Biochemist: The target is a thioesterase from Chloroflexota: MTQMLELNQITQLPRFHRINIPQEYLDVMGHMNIRHYMGIFDDAAWDFFASFGMTQAYYDDTSGGAFALEQHICYLAEVHVGETVAIYTRVIGRSAKRIHFIHFMINETTGKLAATLEVLGSHVNREIRRTSPFPPGIAAQIDQILAEQDQLGWDAPICGVLKP

The starting nanobody, numbered sequentially along its chain, is: EVQLQASGGGLVQAGGSLRLSCAASRSDRVIVIMGWYRQAPGKQRELVASINIYGGPNYPDSVKGRFAISRDNAENTVYLQMNSLKPEDTAVYYCNTARFRSSEFWGQGTQVTVSS

A model of the two together, with the target as the first chain:
Amino acid sequence: MTQMLELNQITQLPRFHRINIPQEYLDVMGHMNIRHYMGIFDDAAWDFFASFGMTQAYYDDTSGGAFALEQHICYLAEVHVGETVAIYTRVIGRSAKRIHFIHFMINETTGKLAATLEVLGSHVNREIRRTSPFPPGIAAQIDQILAEQDQLGWDAPICGVLKP
Amino acid sequence: EVQLQASGGGLVQAGGSLRLSCAASRSDRVIVIMGWYRQAPGKQRELVASINIYGGPNYPDSVKGRFAISRDNAENTVYLQMNSLKPEDTAVYYCNTARFRSSEFWGQGTQVTVSS
């Protein structure tokens, strides 16, 4: 049974992106085209991964990387040109090779949750182009985040089918 | 563009303590990792401590137990408490930021000198 979240619960999470919606995002329907939701989420994801050690230096100095495996997106409210949205991210779980997390798009202009993107991703070795375990240092950082975010006192609105 | 201002260096006797601080200018993009590096004359710059946005620290073995890094996200400021200082800790200390798809940004550095 999923309970509706309040914005003040979501904003307890780190904010990884914030953008004022530009004119070029406009759809013929008079709001932001759905293709740009994913782009905004993707921009947040890079700094999210950097937050547990997958920085530019990690990609430059190692063979490590990450791929998205599965995603579940919900469009909850329209977003219009000139409005400001921000992306907040919660880690849900991990395995040796995979990470499960959810992004929340908050429309700061309207005070509404505009969209969510639940993601199952995998660490990869880019040299051999296969999935691979997270290095121990990165795994430990993800585990620290999980332990801290388990203290939030609310459940993430996950779809129930994405498993790490 | 992030500007970093480091301070708190100085001269201290062996066994003493110093606290460094580094304030970062505001940025539209989150500052996910902040760190301290040091460089002694004739040596390469080396990591001293880093800390992620969640407060998770990372230290090399040479300073574990003697140095403590902390971070104030509201003020975009990172601190380095240096205890039990040794002459081999003498160096210029630099703060930096790291993230994805961006050059690292570096402060000017602050001199730490530990006399025997």

Structural biologist: Every structure and binding outcome here comes from prediction, with nothing measured.

Biochemist: What does p.Val32Ile+p.Gly55Arg do to the starting design?

Structural biologist: Computed binding goes down sharply. The binder's Val32, in CDR1, rests against Asp47, Ala50 and Ser51 on a target helix, while its Gly55, in CDR2, has no steady contact. Both changes add bulk, but the variant cannot be placed reliably, so the cause is unclear.

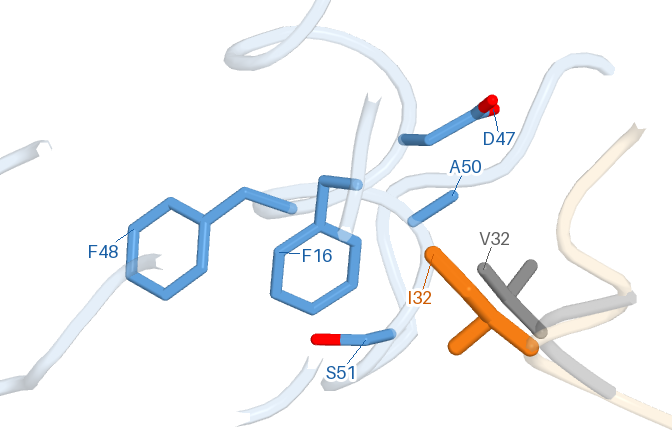
The p.Val32Ile change, laid onto the earlier pose near target Asp47, Ala50 and Ser51, with the old side chain gray, the new one orange and target residues blue. Dashes in these pictures mark polar contacts in a single prediction; the discussion ignores those that don't recur across predictions.

Biochemist: What about p.Tyr54Phe+p.Gly56Ala?

Structural biologist: There is a large drop in computed binding. The binder's Tyr54, in CDR2, lies against target Pro14, Ser51 and Ile145 and hydrogen-bonds to Ser51. Its Gly56 only grazes target Gln144. Removing the hydroxyl or restricting the glycine's backbone could matter, but the new pose is too uncertain to tell.

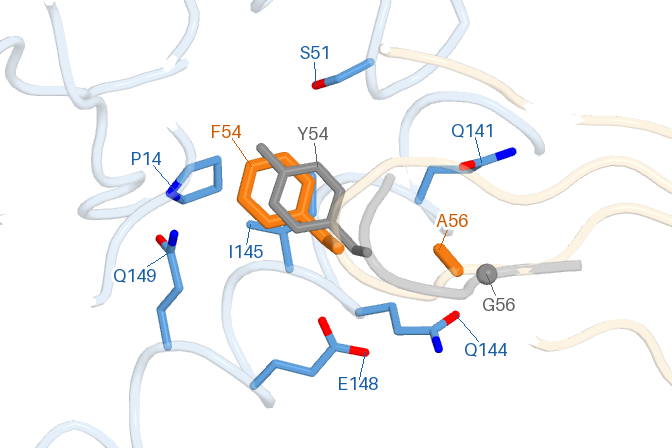
The p.Tyr54Phe+p.Gly56Ala changes, with target Pro14, Ser51, Gln144 and Ile145.

Biochemist: How does p.Ile33Val+p.Arg99Tyr fare?

Structural biologist: Computed binding goes down. The binder's Ile33, in CDR1, just brushes target Ala50 and Thr55, and its Arg99, in CDR3, makes a backbone-to-backbone hydrogen bond with target Gln56. Tyrosine could in principle keep that bond, and with no dependable pose the contacts don't explain the loss.

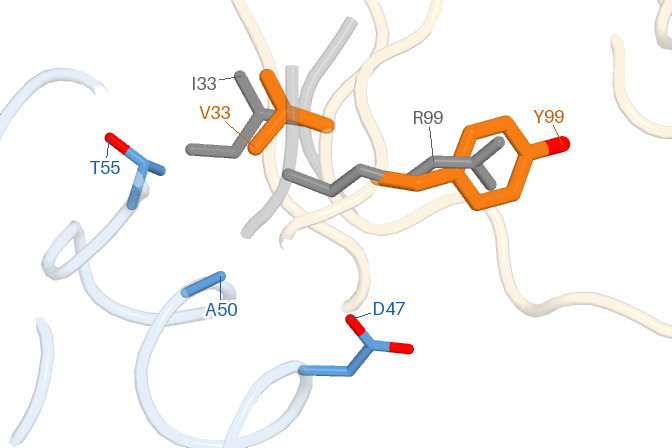
The p.Ile33Val+p.Arg99Tyr changes, with target Asp47, Ala50 and Thr55.

Biochemist: And p.Val30Asn+p.Gly55Asn?

Structural biologist: Computed binding goes down a long way. The binder's Val30, in CDR1, sits against target Phe16 and Asp47. A polar amide may suit that aromatic neighbor poorly, but the binder also loses Gly55, and the prediction settles on no clear arrangement.

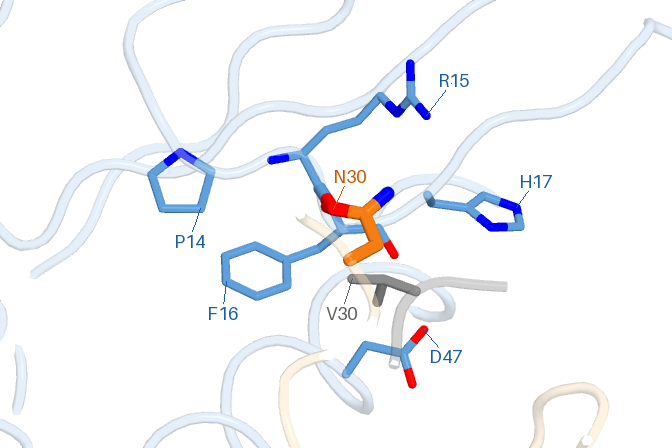
The p.Val30Asn change, with target Phe16 and Asp47.

Biochemist: What happens with p.Val32Trp+p.Gly55Leu?

Structural biologist: The result is a steep fall in computed binding. Tryptophan may be too large for the binder's spot beside target Ala50 and Ser51, though no trustworthy pose shows this. Replacing the binder's Gly55 could also be responsible, since a glycine can shape a loop without touching the target.

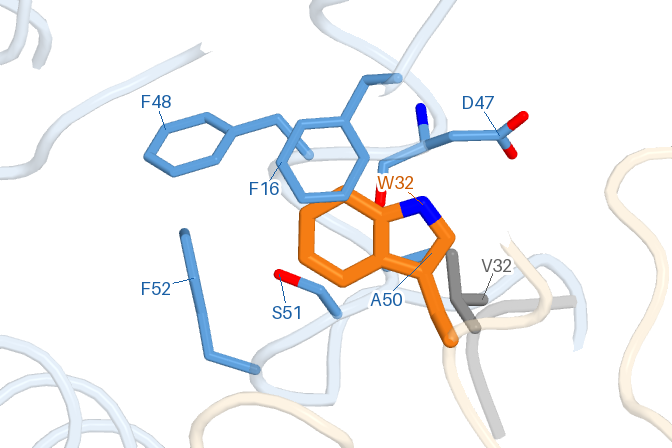
The p.Val32Trp change, laid onto the earlier pose near target Asp47, Ala50 and Ser51.

Biochemist: What does p.Val32Pro do by itself?

Structural biologist: Down goes computed binding. Proline is close to valine in size, but it restricts the backbone and has no amide hydrogen. That may disturb CDR1 in this sequence, though the model cannot say where the proline ends up.

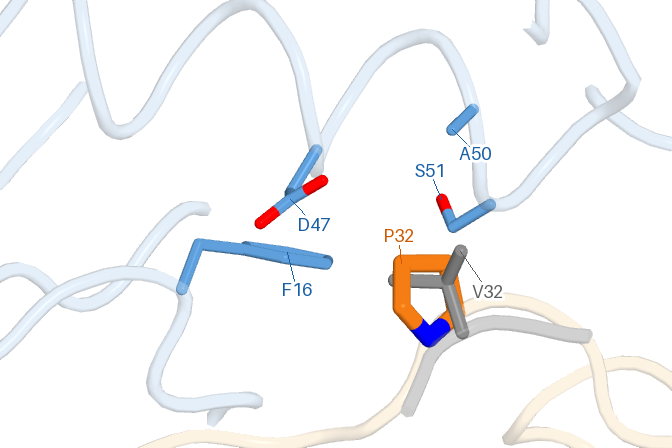
The p.Val32Pro change, with target Phe16, Asp47, Ala50 and Ser51.

Biochemist: How about p.Val30Leu+p.Gly55Pro?

Structural biologist: Computed binding goes down, and the placement is again unreliable. Leucine keeps the binder's position 30 hydrophobic, as target Phe16 might prefer, but changes its shape, while proline stiffens CDR2. Neither can be singled out, and the starting sequence remains the working design.

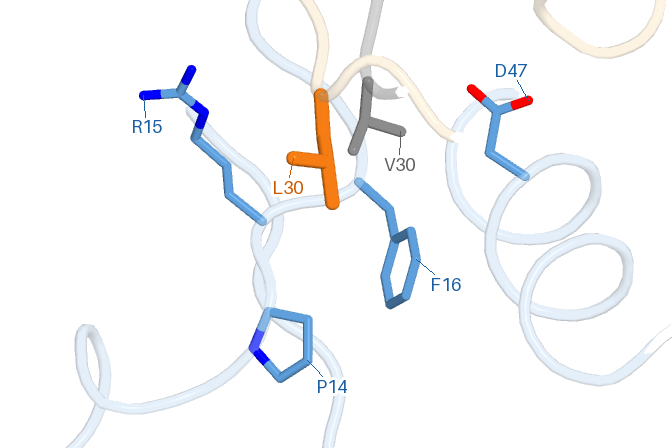
The p.Val30Leu change, with target Pro14, Phe16 and Asp47.

Biochemist: What comes of p.Arg99Gln+p.Phe100Gly?

Structural biologist: Computed binding goes up by a wide margin. The binder's Gln99 keeps the backbone bond to target Gln56. Its Phe100 had leaned on target Trp46, Gln56 and Tyr59, whereas Gly100 hydrogen-bonds through its backbone to target Asp47. The binder's Arg101 also gains a salt bridge with target Asp43. Perhaps a slimmer, more flexible CDR3 reaches these acidic residues more easily. The changes share the credit, and both enter the working design.

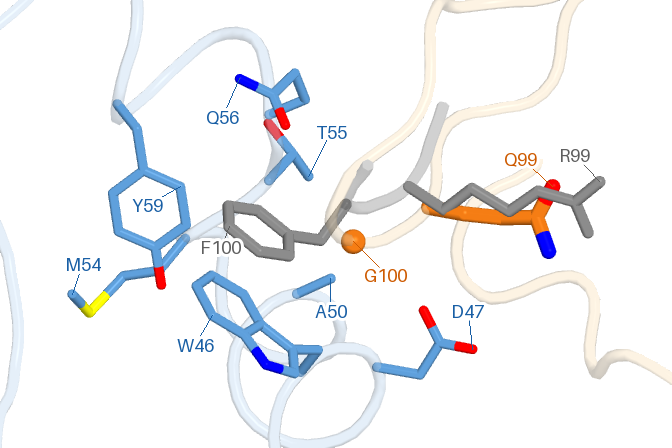
The p.Arg99Gln+p.Phe100Gly changes, with target Trp46, Asp47, Gln56 and Tyr59.

Biochemist: On that background, what does p.Tyr54Trp+p.Arg101Leu do?

Structural biologist: It sends computed binding down sharply. The binder's Trp54 retains tyrosine's contacts, including a hydrogen bond to target Ser51, and also reaches target Phe16, Phe48, Val91 and Gln149. But its Leu101 gives up the Asp43 salt bridge and the Trp46 contact, lying against target Thr55 and Gln56 instead. The binder's Val32 loses target Ala50, and its Gln99 loses the backbone bond. The missing charge, the larger ring or both may pull the interface out of register.

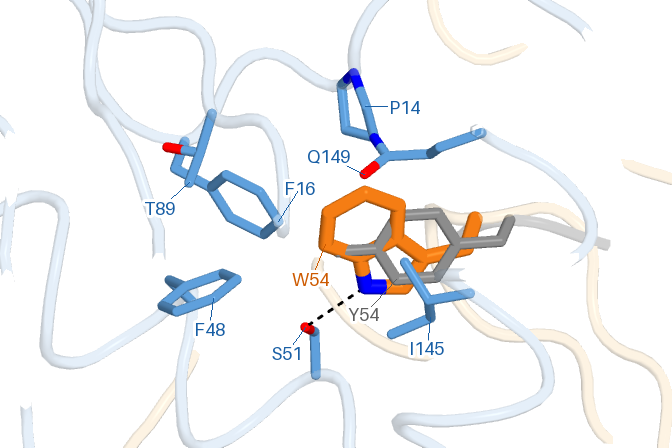
The p.Tyr54Trp change, with target Pro14, Phe16, Phe48, Ser51, Ile145 and Gln149.

Biochemist: And p.Asp28Glu+p.Tyr54Phe?

Structural biologist: Computed binding goes down. The binder's Asp28, in CDR1, lightly touches target Arg15 and Arg18, while the longer glutamate finds no steady partner. Its Phe54 keeps the ring contacts with target Pro14, Ser51 and Ile145 but cannot hydrogen-bond to Ser51. Either lost polar interaction might contribute.

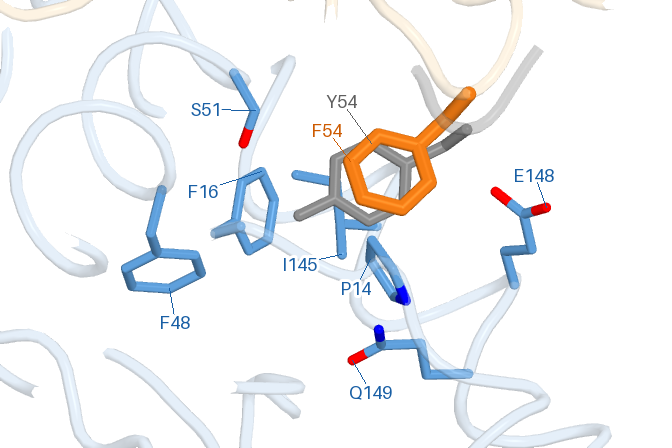
The p.Tyr54Phe change, with target Pro14, Ser51 and Ile145.

Biochemist: What is the effect of p.Gly100Val?

Structural biologist: This one takes computed binding down. Valine touches target Trp46, Thr55 and Tyr59, but the backbone bond to target Asp47 disappears, as does the one between the binder's Gln99 and target Gln56. Phenylalanine here also lacked the Asp47 bond, which suggests that glycine permits a backbone fit worth more than hydrophobic contact.

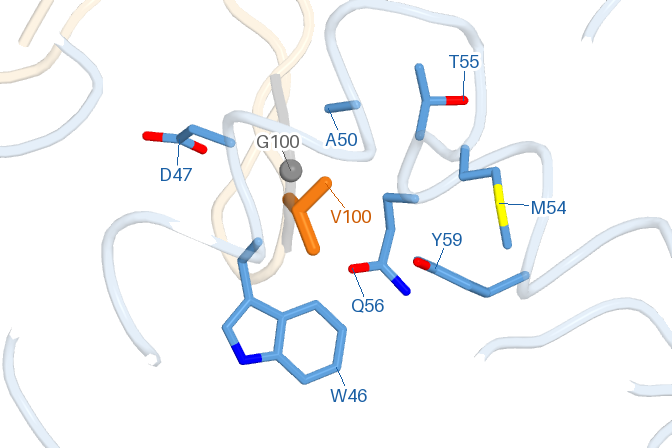
The p.Gly100Val change, with target Trp46, Asp47, Thr55, Gln56 and Tyr59.

Biochemist: How does p.Tyr54Leu turn out?

Structural biologist: Computed binding goes far down, and no convincing pose emerges. Leucine lacks both the flat ring and the hydroxyl that the binder's Tyr54 presents to target Pro14, Ser51 and Ile145. As this is the only change, hydrophobicity alone appears insufficient here.

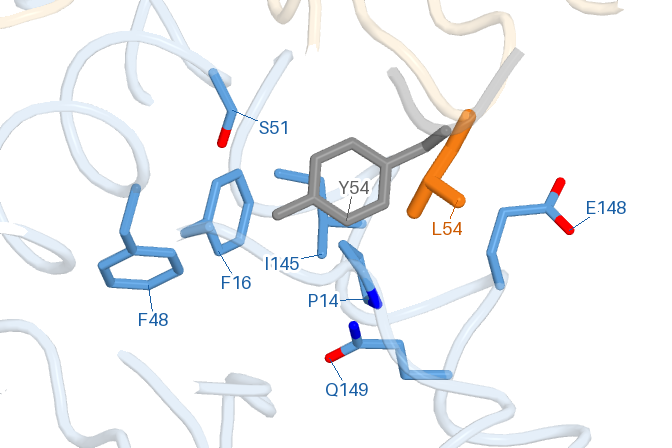
The p.Tyr54Leu change, with target Pro14, Ser51 and Ile145.

Biochemist: What about p.Arg29Ala+p.Val32Pro?

Structural biologist: Computed binding goes up, and both changes join the working design. In CDR1, the binder's Arg29 had a salt bridge with target Asp47, while Ala29 nestles against target Phe16. Pro32 keeps valine's contacts with target Asp47, Ala50 and Ser51. The binder's Val30 gains a backbone-to-backbone bond with target Arg15, and its Asn52 and Tyr54 backbone hydrogen-bond to target Gln144. Tyr54 lets go of target Ser51, so that hydrogen bond seems dispensable here.

Proline alone lowered computed binding in the starting sequence. Its effect may depend on Ala29 or the altered CDR3, or the alanine may simply outweigh its cost.

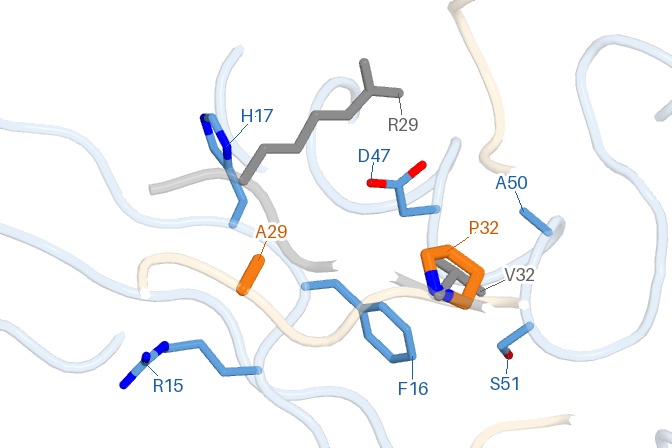
The p.Arg29Ala+p.Val32Pro changes, with target Arg15, Phe16, Asp47, Ala50 and Ser51.

Biochemist: What does p.Gly56Ile do?

Structural biologist: Up goes computed binding. Where the binder's glycine only skimmed target Gln144, isoleucine lies against both Gln144 and Ile145, plausibly covering nonpolar surface on that helix. The binder's Asn52 moves its hydrogen bond from target Gln144 to the Ser51 backbone, its Tyr54 gains target Phe16, and its Val30 gains target Asp47. Val30's bond to target Arg15 and Ala29's contact with target Phe16 are lost. The working design takes on Ile56.

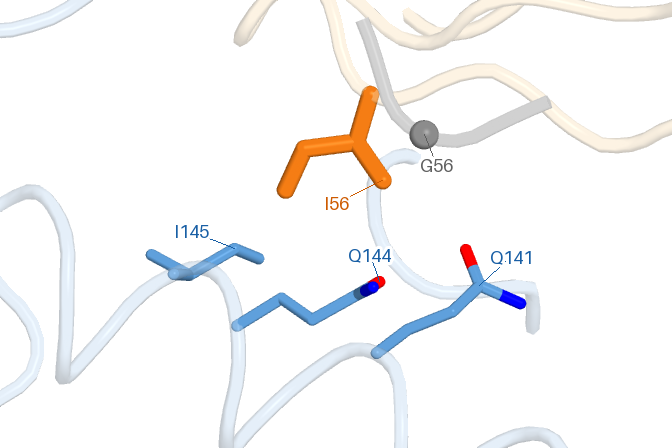
The p.Gly56Ile change, with target Gln141, Gln144 and Ile145.

Biochemist: And p.Tyr54Phe+p.Ile56Thr?

Structural biologist: Computed binding goes down heavily. The binder's Phe54 keeps target Pro14 and Ile145 and picks up Glu148, but leaves Phe16 and Ser51. Its Thr56 touches and hydrogen-bonds to target Gln144 but loses Ile145.

Elsewhere, the binder's Arg26 gains a salt bridge with target Asp47, its Ser27 backbone bonds to target Arg15, and its Ala29 returns to target Phe16. Meanwhile its Val30 loses target Asp47, and its Pro32 and Asn52 lose target Ser51. The new polar contacts apparently cannot make up for the poorer fit, though the two changes cannot be separated.

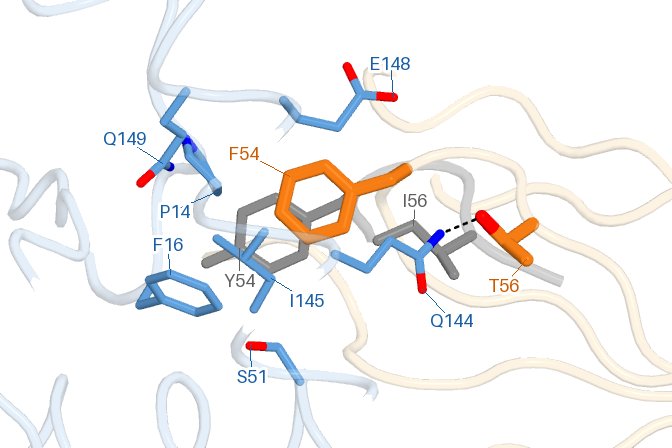
The p.Tyr54Phe+p.Ile56Thr changes, with target Pro14, Phe16, Ser51, Gln144, Ile145 and Glu148.

Biochemist: Which design comes out best overall?

Structural biologist: The one carrying p.Arg29Ala+p.Val32Pro+p.Gly56Ile+p.Arg99Gln+p.Phe100Gly. Its computed binding is far above the start's, and its interface is predicted with confidence.

Its sequence is: EVQLQASGGGLVQAGGSLRLSCAASRSDAVIPIMGWYRQAPGKQRELVASINIYGIPNYPDSVKGRFAISRDNAENTVYLQMNSLKPEDTAVYYCNTAQGRSSEFWGQGTQVTVSS

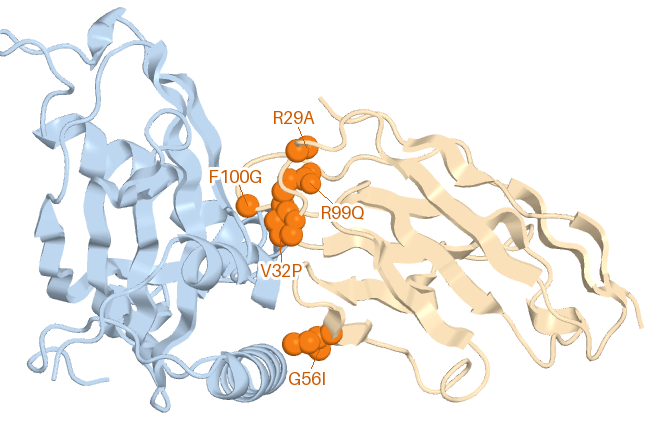
The whole final complex, with the target pale blue, the binder pale orange and the side chains that differ from the start as orange spheres.

Biochemist: So what does this target want from a binder?

Structural biologist: In CDR1, the predictions favor compact nonpolar side chains: Val30 against target Phe16 and Asp47, and Pro32, in the company of Ala29, against target Asp47, Ala50 and Ser51. The Asp28 backbone bonds to target Arg15.

In CDR2, they favor Tyr54 amid target Pro14, Phe16, Ser51 and Ile145, with Ile53 also covering Pro14 and Phe16. Hydrophobic Ile56 suits target Gln144 and Ile145, and Asn52 bonds to the target's Ser51 backbone.

In CDR3, they favor Gln99 and a flexible Gly100 offering backbone bonds to target Gln56 and Asp47, followed by a positive Arg101 that pairs with target Asp43 and rests on Trp46.

They disfavor leucine at binder position 54 and valine at 100. Other replacements of Tyr54, bulkier residues at 32, and the loss of Val30, Gly55 or Arg101 also accompany lower computed binding, though only in paired changes. Extra hydrophobic contact or a new salt bridge is no guarantee of higher computed binding when the surrounding contacts slip.